# Designing a nanobody against a CheY-like receiver domain

The target is a CheY chemotaxis protein or CheY-like receiver domain from Pseudomonadota.

Target sequence: MASPAKALNGLRILVVEDNFLAAEVIRVVLEDNGYTVVGPVGRVDDGVRLAEAEALDGAVLDVNLNGDRCFPIAETLRGRGVPFMFLTGYDSSSIPAELRDTQRLGKPILEQQLIDAIGDLLAG

Starting nanobody, numbered sequentially along the chain: QVQLQESGGGLVQAGSSLRLACAATGSISSLNRMGWYRQAPGKQRGMVAIIRSNGITQYADSVKGRFTISRDNAKNTVYLQMNSLKPEDTATYYCHAVRILKIGRLVEAWEYWGQGTQVTVSS

In silico complex, binder last:
């Protein structure tokens, strides 16, 4: 716990989202609120690579990544103790039972909802 | 509405340079991101280079060290300097821009595309 102020300002949030415009919205919202964005990336394999390699404080994962599911990324993050939340379109029934308590947020993204959700995620 | 117009394309020999320009209606300083994409016949459109409003640039691996993106706010124009051109750089090059708008609590992204300019690199 002797870590410098980097952990309090510029906390590092992985963003995995395959829709380019949605990814840009998430990045701008997070950066405007003092976070450092890792990514965005849109593919599961890129997301797993970043989830394994990067220093992360949290993550925002779109469940559907161009037909693939984000769950391998979520499992990697869980193994590292990095908190994460899901962005969902409309189908939460596809989420595995062990991940069903994961915080989720529907699209379209409202700025304050995302920031509140991230704050809750990181506080816990 | 932002409108984007590309210029500077043409036919050149391998090893040559070209400079593409993208002129915008309205101030480019109000755009969060501008960039260049390219599409060769039978291929998907792919990112070549982007420049963000804070000056940060990003390049496709295939063009790093050869291409440079820049902006000139006085001319309301974004440029792509293309050096050491290769036949595989042959494509239609498209200017692209993104504006982020905050409307009440909603944040929206709007994108704009130019019509494209052809770059052909002969061996």
């Amino acid at each position: 716990m002797a870590s410098p102020a980097k952990a309090l300002n510029g906390l590092r949030i992985l963003v995995v989202e395959d829709n380019f415009l949605a990814a840009e919205v998430i990045r701008v919202v997070l950066e405007d609120n003092g976070y450092t964005v890792v990514g965005p990336v849109g593919r599961v394999d890129d997301g797993v690579r970043l989830a394994e390699a990067e220093a992360l404080d949290g993550a925002v994962l779109d469940v559907n990544l161009n037909g693939d599911r984000c769950f391998p990324i979520a499992e990697t993050l869980r193994g590292r103790g990095v908190p994460f939340m899901f962005l969902t379109g409309y189908d939460s029934s596809s989420i595995p039972a062990e991940l069903r308590d994961t915080q989720r947020l529907g699209k379209p993204i409202l700025e304050q909802q995302l920031i509140d959700a991230i704050g809750d995620l990181l506080a816990g | 509405q932002v409108q984007l117009q590309e210029s500077g394309g043409g036919l050149v020999q391998a090893g040559s340079s070209l400079r593409l320009a993208c002129a915008a209606t309205g101030s480019i300083s109000s755009l969060n991101r501008m960039g260049w994409y390219r599409q060769a016949p039978g291929k998907q459109r792919g990112m070549v280079a982007i420049i963000r409003s804070n000056g940060i640039t990003q390049y496709a691996d295939s063009v790093k060290g050869r291409f440079t993106i820049s902006r000139d706010n006085a001319k309301n124009t974004v440029y792509l300097q293309m050096n050491s051109l290769k036949p595989e750089d042959t494509a239609t090059y498209y200017c692209h821009a993104v504006r982020i708008l905050k409307i009440g609590r909603l944040v929206e992204a709007w994108e704009y595309w130019g019509q494209g300019t052809q770059v052909t690199v002969s061996s």

All structures here are predicted, and every judgment of binding is computed from their interfaces rather than measured.

## Val107Ile

Our calculations indicate that Val107Ile disfavors complex formation relative to the starting design, which remains the template, meaning the best design so far. In the binder's CDR3, Val107 rests against target Val25, Val29 and Glu111. With isoleucine, the binder cannot be placed reliably. The substitution adds only one carbon, which suggests that valine already fills the available space.

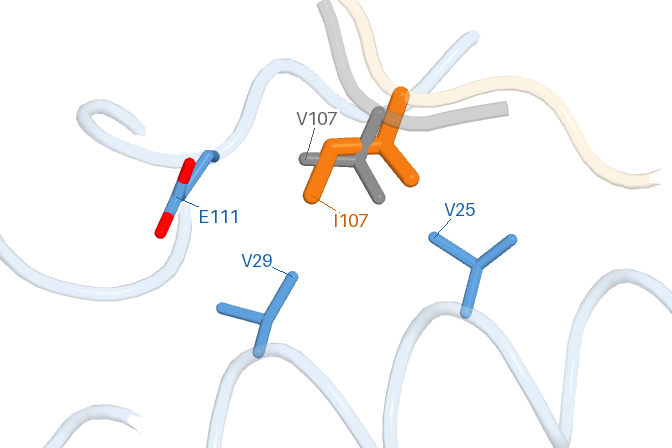
Val107Ile beside target Val25, Val29 and Glu111, with the old side chain gray, the new one orange and target residues blue. In every panel, a dashed line is a polar contact in that particular model; the discussion ignores those that don't recur across predictions.

## Arg33Met and Lys102Arg

If Arg33Met and Lys102Arg were made, binding would probably improve, so this variant becomes the template. In CDR1, Met33 keeps the contact with target Phe20 but gives up the salt bridge to Glu24. In CDR3, Arg102 preserves lysine's salt bridges to target Asp32 and Glu111, with its packing shifted from Glu111 to Asp32. Arginine's broad guanidinium group may suit this acidic pair, although neither substitution is tested alone. Target Phe20 also changes partners, leaving binder His96 and Val98 for Met47 and Ile50.

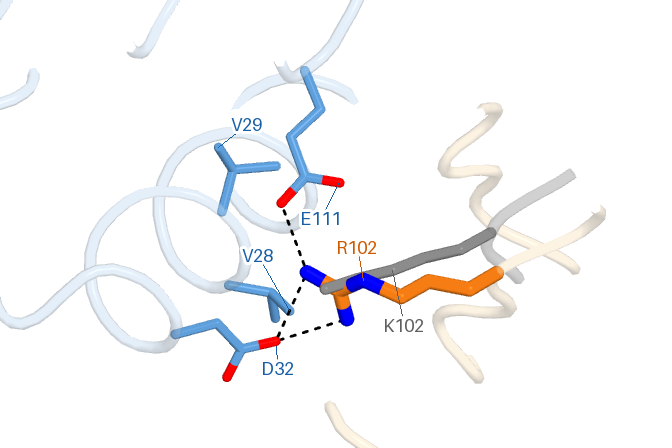
Lys102Arg with target Val28, Val29, Asp32 and Glu111.

## Ile50Val and Val98Ala

The binder with Ile50Val and Val98Ala is predicted to underperform the template and is set aside. Both substitutions shorten hydrophobic side chains. Position 50 in CDR2 loses its hold on target Phe20, while position 98 in CDR3 goes from resting against target Leu21 to grazing it. Less buried nonpolar surface is the likely cost.

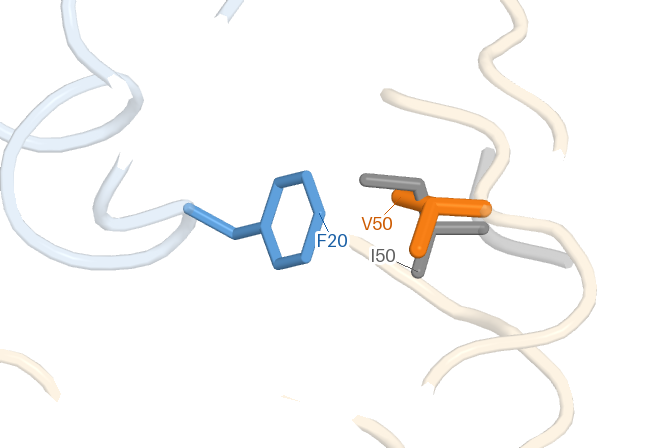
Ile50Val next to target Phe20.

## Arg105Gly

Our calculations indicate that Arg105Gly favors complex formation, and it enters the template. Before the substitution, this CDR3 residue has no consistent partner. Gly105 forms a main-chain hydrogen bond with the backbone of target Glu111, as Arg105 did in the starting design, and binder Leu106 settles against target Pro108 and Leu110. Glycine's flexibility may help the loop fit here. The gain comes despite lost contacts elsewhere, including binder Met47 with target Phe20 and binder Ser53 with target Arg27.

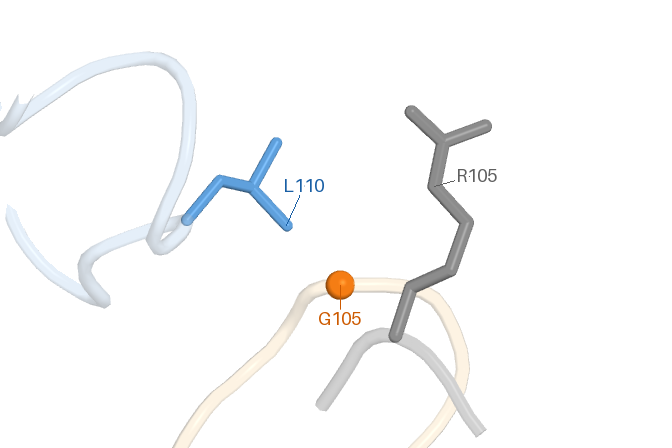
Arg105Gly near target Leu110.

## Arg52Tyr, His96Asp, Ile100Pro and Gly104Pro

If Arg52Tyr, His96Asp, Ile100Pro and Gly104Pro were made, binding would probably be severely compromised, so the template stands. No dependable binding arrangement emerges. In the template, Arg52 of CDR2 pairs with target Glu24, while CDR3 residues His96, Ile100 and Gly104 meet target Phe20, Val28 and, faintly, Leu110. The variant removes a salt bridge, puts an acid beside an aromatic ring and constrains CDR3 with prolines. Any of these could contribute.

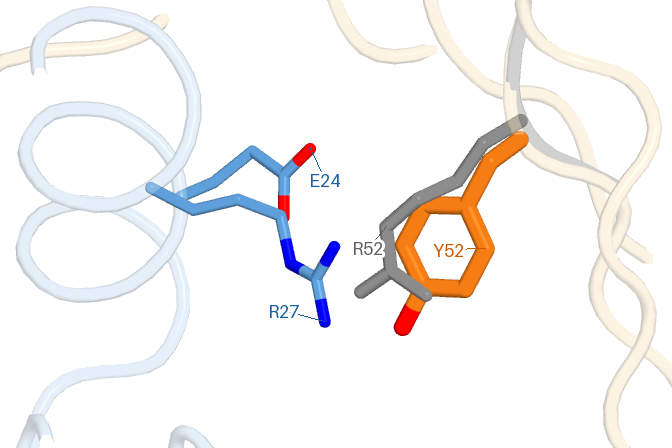
Arg52Tyr with target Glu24 and Arg27, the variant superimposed on the template's pose.

## Arg99Leu and Trp110Tyr

The binder with Arg99Leu and Trp110Tyr is predicted to outbind the template, and both substitutions are kept. Neither original CDR3 residue engages the target consistently, nor does Leu99. Tyr110 just brushes target Leu21, and binder Val98 regains target Phe20. These small changes do not fully explain the gain, which may involve the shape of the loop.

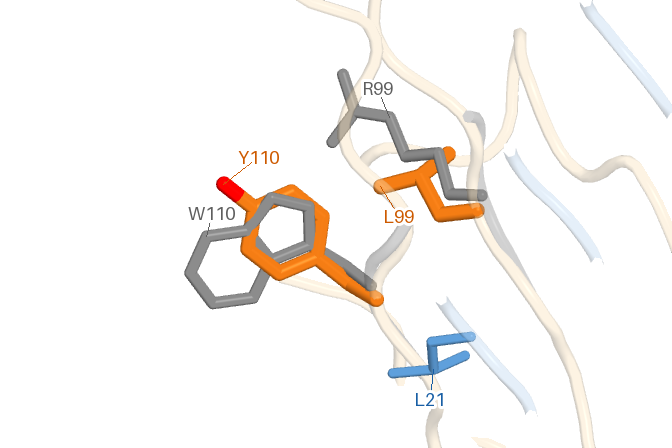
Trp110Tyr and Arg99Leu, shown with target Leu21.

## Arg52Ala and His96Tyr

Our calculations indicate that Arg52Ala with His96Tyr strongly disfavors complex formation, and the pair is dropped. Binder Arg52 forms a salt bridge with target Glu24 and lies against target Arg27 despite their like charges. Alanine loses the bridge and hardly reaches Arg27. Tyr96 still meets target Phe20, but binder Val98 no longer does. New packing by binder Ile50 and Ile100 does not compensate. Either the truncation or the larger ring could be responsible.

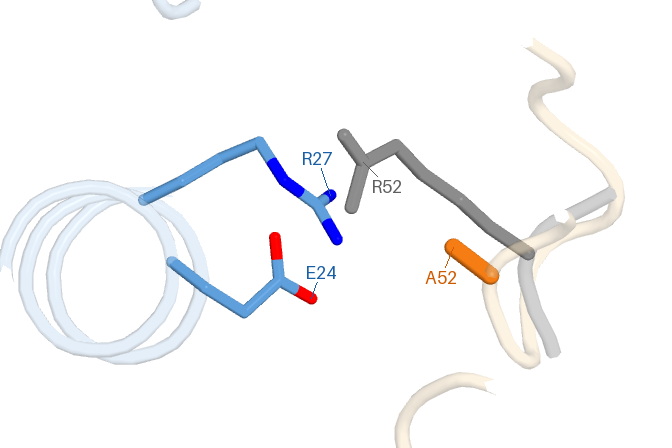
Arg52Ala with target Glu24 and Arg27.

## Leu106Pro and Glu111Asp

If Leu106Pro and Glu111Asp were made in the binder's CDR3, binding would probably be greatly weakened, so neither is kept. Pro106 still contacts target Pro108 and Leu110, and Asp111 still contacts target Leu21. The losses lie elsewhere: binder Ile100 leaves target Val28, binder Val107 leaves target Val29, and the Gly105 backbone hydrogen bond disappears. A rigid proline or a shorter acid may shift the loop, so always inspect a substitution's neighbors.

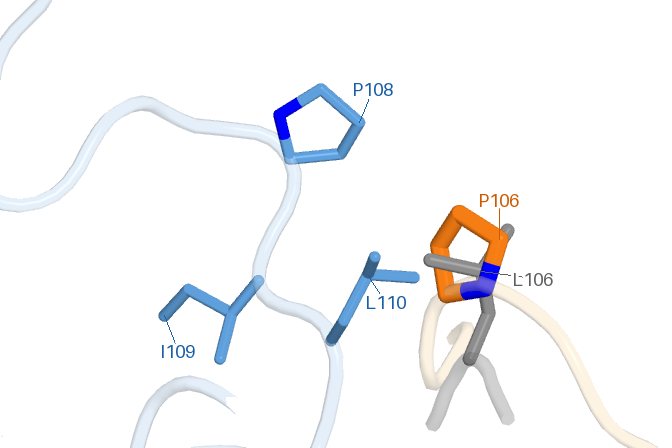
Leu106Pro with target Pro108, Ile109 and Leu110.

## Leu31Ile, Met33Arg, Gln58Glu and Ile103Thr

The binder with Leu31Ile, Met33Arg, Gln58Glu and Ile103Thr is predicted to bind better than the template and replaces it. Positions 31, 58 and 103, in CDR1, CDR2 and CDR3 respectively, have no lasting target contact before or after. Met33 lies against target Phe20 and Glu24, whereas the restored arginine both contacts the ring and forms a salt bridge with the acid. That dual role is a plausible source of the gain, though it is not isolated.

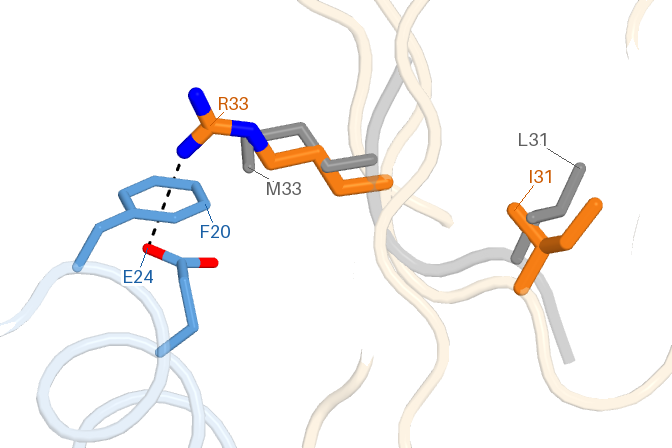
Met33Arg and Leu31Ile, shown with target Phe20 and Glu24.

## Arg102His, Gly104Ile, Val107Pro and Tyr110Phe

Our calculations indicate that Arg102His, Gly104Ile, Val107Pro and Tyr110Phe together strongly disfavor complex formation. The binder finds no credible placement, and the template is retained. Shorter and mostly neutral, histidine is a poor replacement for the arginine bridging target Asp32 and Glu111. Proline may disturb the fit of position 107 against target Val25 and Val29. Gly104 and Tyr110 only skim the target, but their replacements cannot be ruled out as causes.

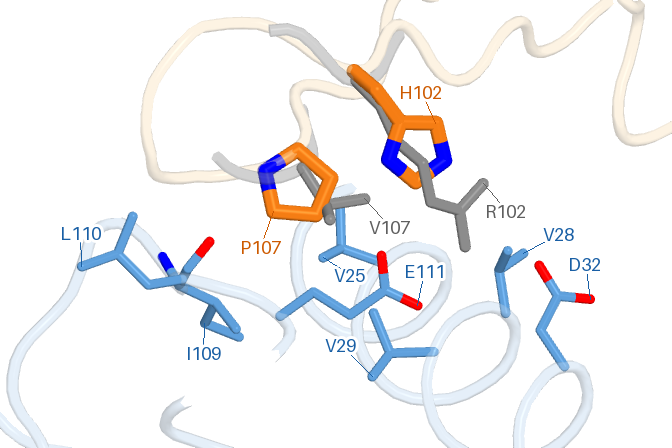
Val107Pro and Arg102His superimposed on the template's pose, with target Val25, Val28, Val29, Asp32 and Ile109 to Glu111.

## Val98Leu, Ile100Tyr, Gly105Asp and Glu111Arg

If Val98Leu, Ile100Tyr, Gly105Asp and Glu111Arg were made, binding would probably suffer badly, so the template stays. The complex cannot be modelled with confidence. Larger residues at binder positions 98 and 100 may crowd target Phe20 and Val28. Asp105 brings negative charge toward target Glu111, and the binder's own Glu111, which rests on target Leu21, has its charge reversed. Their effects cannot be separated.

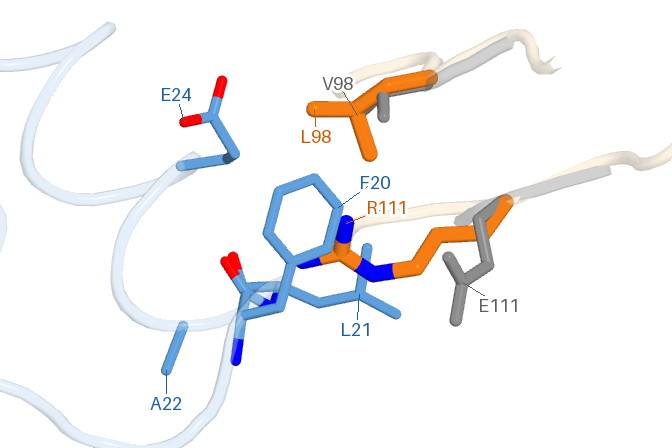
Binder Glu111Arg and Val98Leu superimposed on the template's pose, with target Phe20, Leu21, Ala22 and Glu24.

## Arg33Asn, Ile100Thr, Gly104Asp and Tyr110Trp

The binder with Arg33Asn, Ile100Thr, Gly104Asp and Tyr110Trp is expected to underperform the template and is not retained. Asn33 hydrogen-bonds to target Glu24 but lacks arginine's charge and its contact with Phe20. Thr100 still meets target Val28, now joined by binder Asn32, but offers less nonpolar surface than isoleucine. Positions 104 and 110 remain marginal contacts. The changes at 33 and 100 offer the readiest explanation.

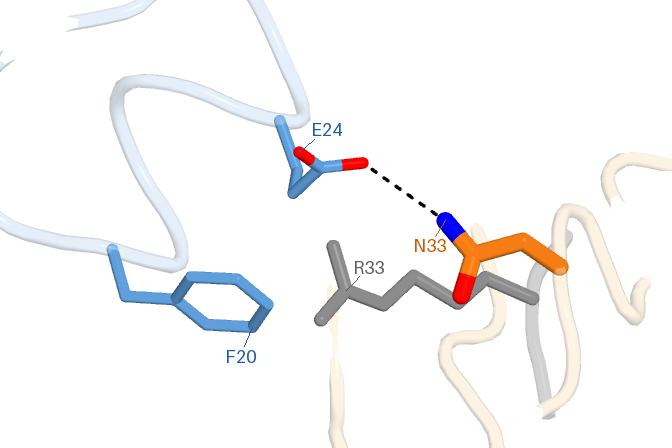
Arg33Asn with target Phe20 and Glu24.

## Ile100Phe, Arg102Asp, Gly105Thr and Tyr110Gly

Our calculations indicate that Ile100Phe, Arg102Asp, Gly105Thr and Tyr110Gly heavily disfavor complex formation, leaving the template unchanged. No trustworthy pose is found. Asp102 would face the acidic target residues Asp32 and Glu111, presumably turning attraction into repulsion. A bulky ring over target Val28, a branched residue at the backbone hydrogen bond and removal of the tyrosine near target Leu21 may also matter.

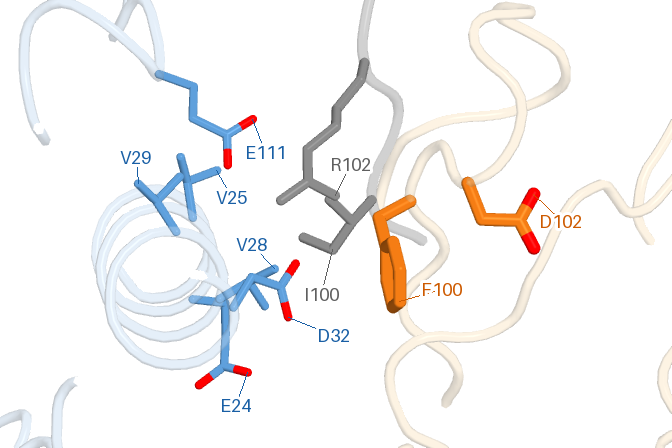
Ile100Phe and Arg102Asp superimposed on the template's pose, with target Glu24, Val25, Val28, Val29, Asp32 and Glu111.

## Ser30Gly and Leu101Ile

If Ser30Gly and Leu101Ile were made, binding would probably be about the same, and the template is kept. Neither position 30 in CDR1 nor position 101 in CDR3 has a regular target partner before or after, which fits the neutral result.

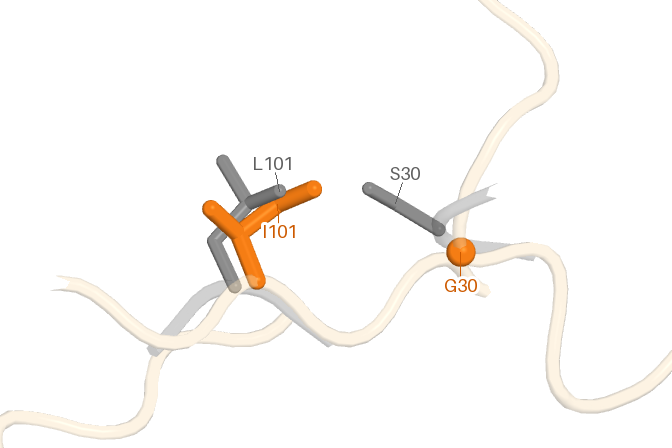
Ser30Gly and Leu101Ile, with no target residue close enough to draw.

## Arg33Phe and Gly105Leu

The binder with Arg33Phe and Gly105Leu is predicted to fall far short of the template and is discarded. Phe33 lies against target Phe20 and Glu24 but cannot form a salt bridge. Leu105 retains the backbone hydrogen bond to target Glu111, so that bond alone does not secure a favorable prediction. Lost charge pairing, reduced loop flexibility or both may be the cause.

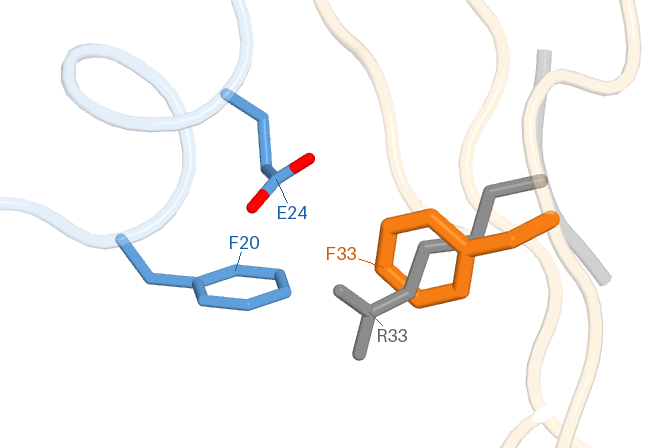
Arg33Phe with target Phe20 and Glu24.

## Ala109Val

Our calculations indicate that Ala109Val strongly disfavors complex formation, so alanine stays. In CDR3, Ala109 rests on target Leu21, whereas valine also reaches target Glu24 and Val25. The branched side chain probably crowds a close fit against the helix. More contact need not mean better predicted binding.

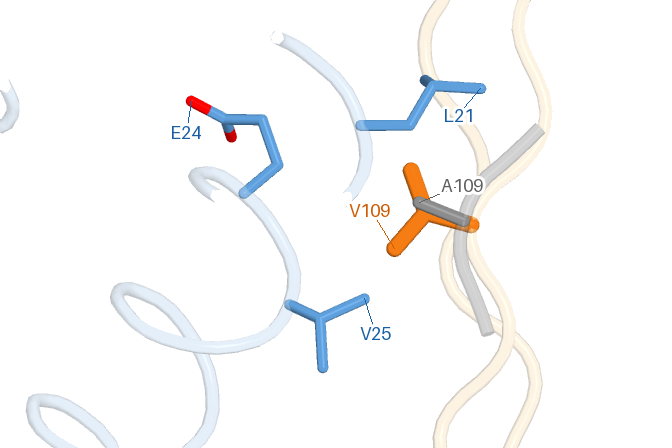
Ala109Val with target Leu21, Glu24 and Val25.

## The final design

The best design carries Leu31Ile, Gln58Glu, Arg99Leu, Lys102Arg, Ile103Thr, Arg105Gly and Trp110Tyr, with position 33 back to arginine. It is predicted to bind far better than the starting nanobody, and its interface is modelled with confidence.

Final sequence: QVQLQESGGGLVQAGSSLRLACAATGSISSINRMGWYRQAPGKQRGMVAIIRSNGITEYADSVKGRFTISRDNAKNTVYLQMNSLKPEDTATYYCHAVLILRTGGLVEAYEYWGQGTQVTVSS

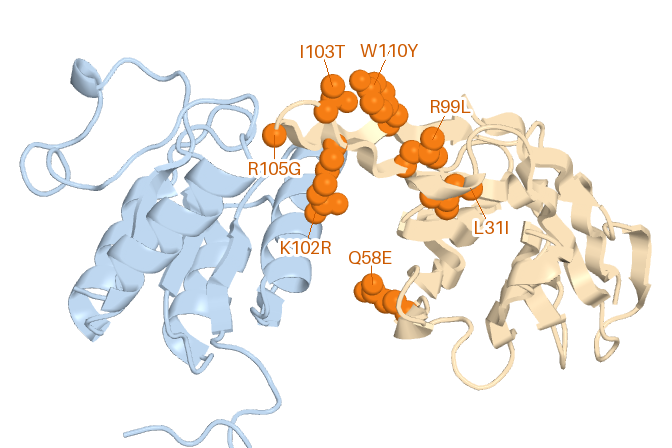
The final complex, with the target pale blue, the binder pale orange and side chains that differ from the start as orange spheres.

## What this target wants from a binder

The predictions favor close nonpolar packing along the target helix from Phe20 to Asp32. Binder His96 and Val98 cover Phe20, Ile100 meets Val28, Val107 fits against Val25 and Val29, and binder Ala109 and Glu111 rest on Leu21. Size matters most clearly at 107 and 109, where slight enlargement alone is predicted to weaken binding.

They also favor positive charge opposite the target's acids. Binder Arg33 pairs with Glu24 while touching Phe20, and Arg102 bridges target Asp32 and Glu111. Binder Arg52 is worth keeping provisionally: it lies against target Arg27, although its salt bridge to Glu24 is absent from the final model.

Near the target loop, the preferred arrangement is binder Gly105, hydrogen-bonded to the backbone of target Glu111, followed by a hydrophobic Leu106 against Pro108 and Leu110.

On evidence from combined substitutions only, the predictions argue against prolines in CDR3, aromatic residues at 100, an acid at 102, replacing Gly105, and shortening the hydrophobic side chains at 50 and 98.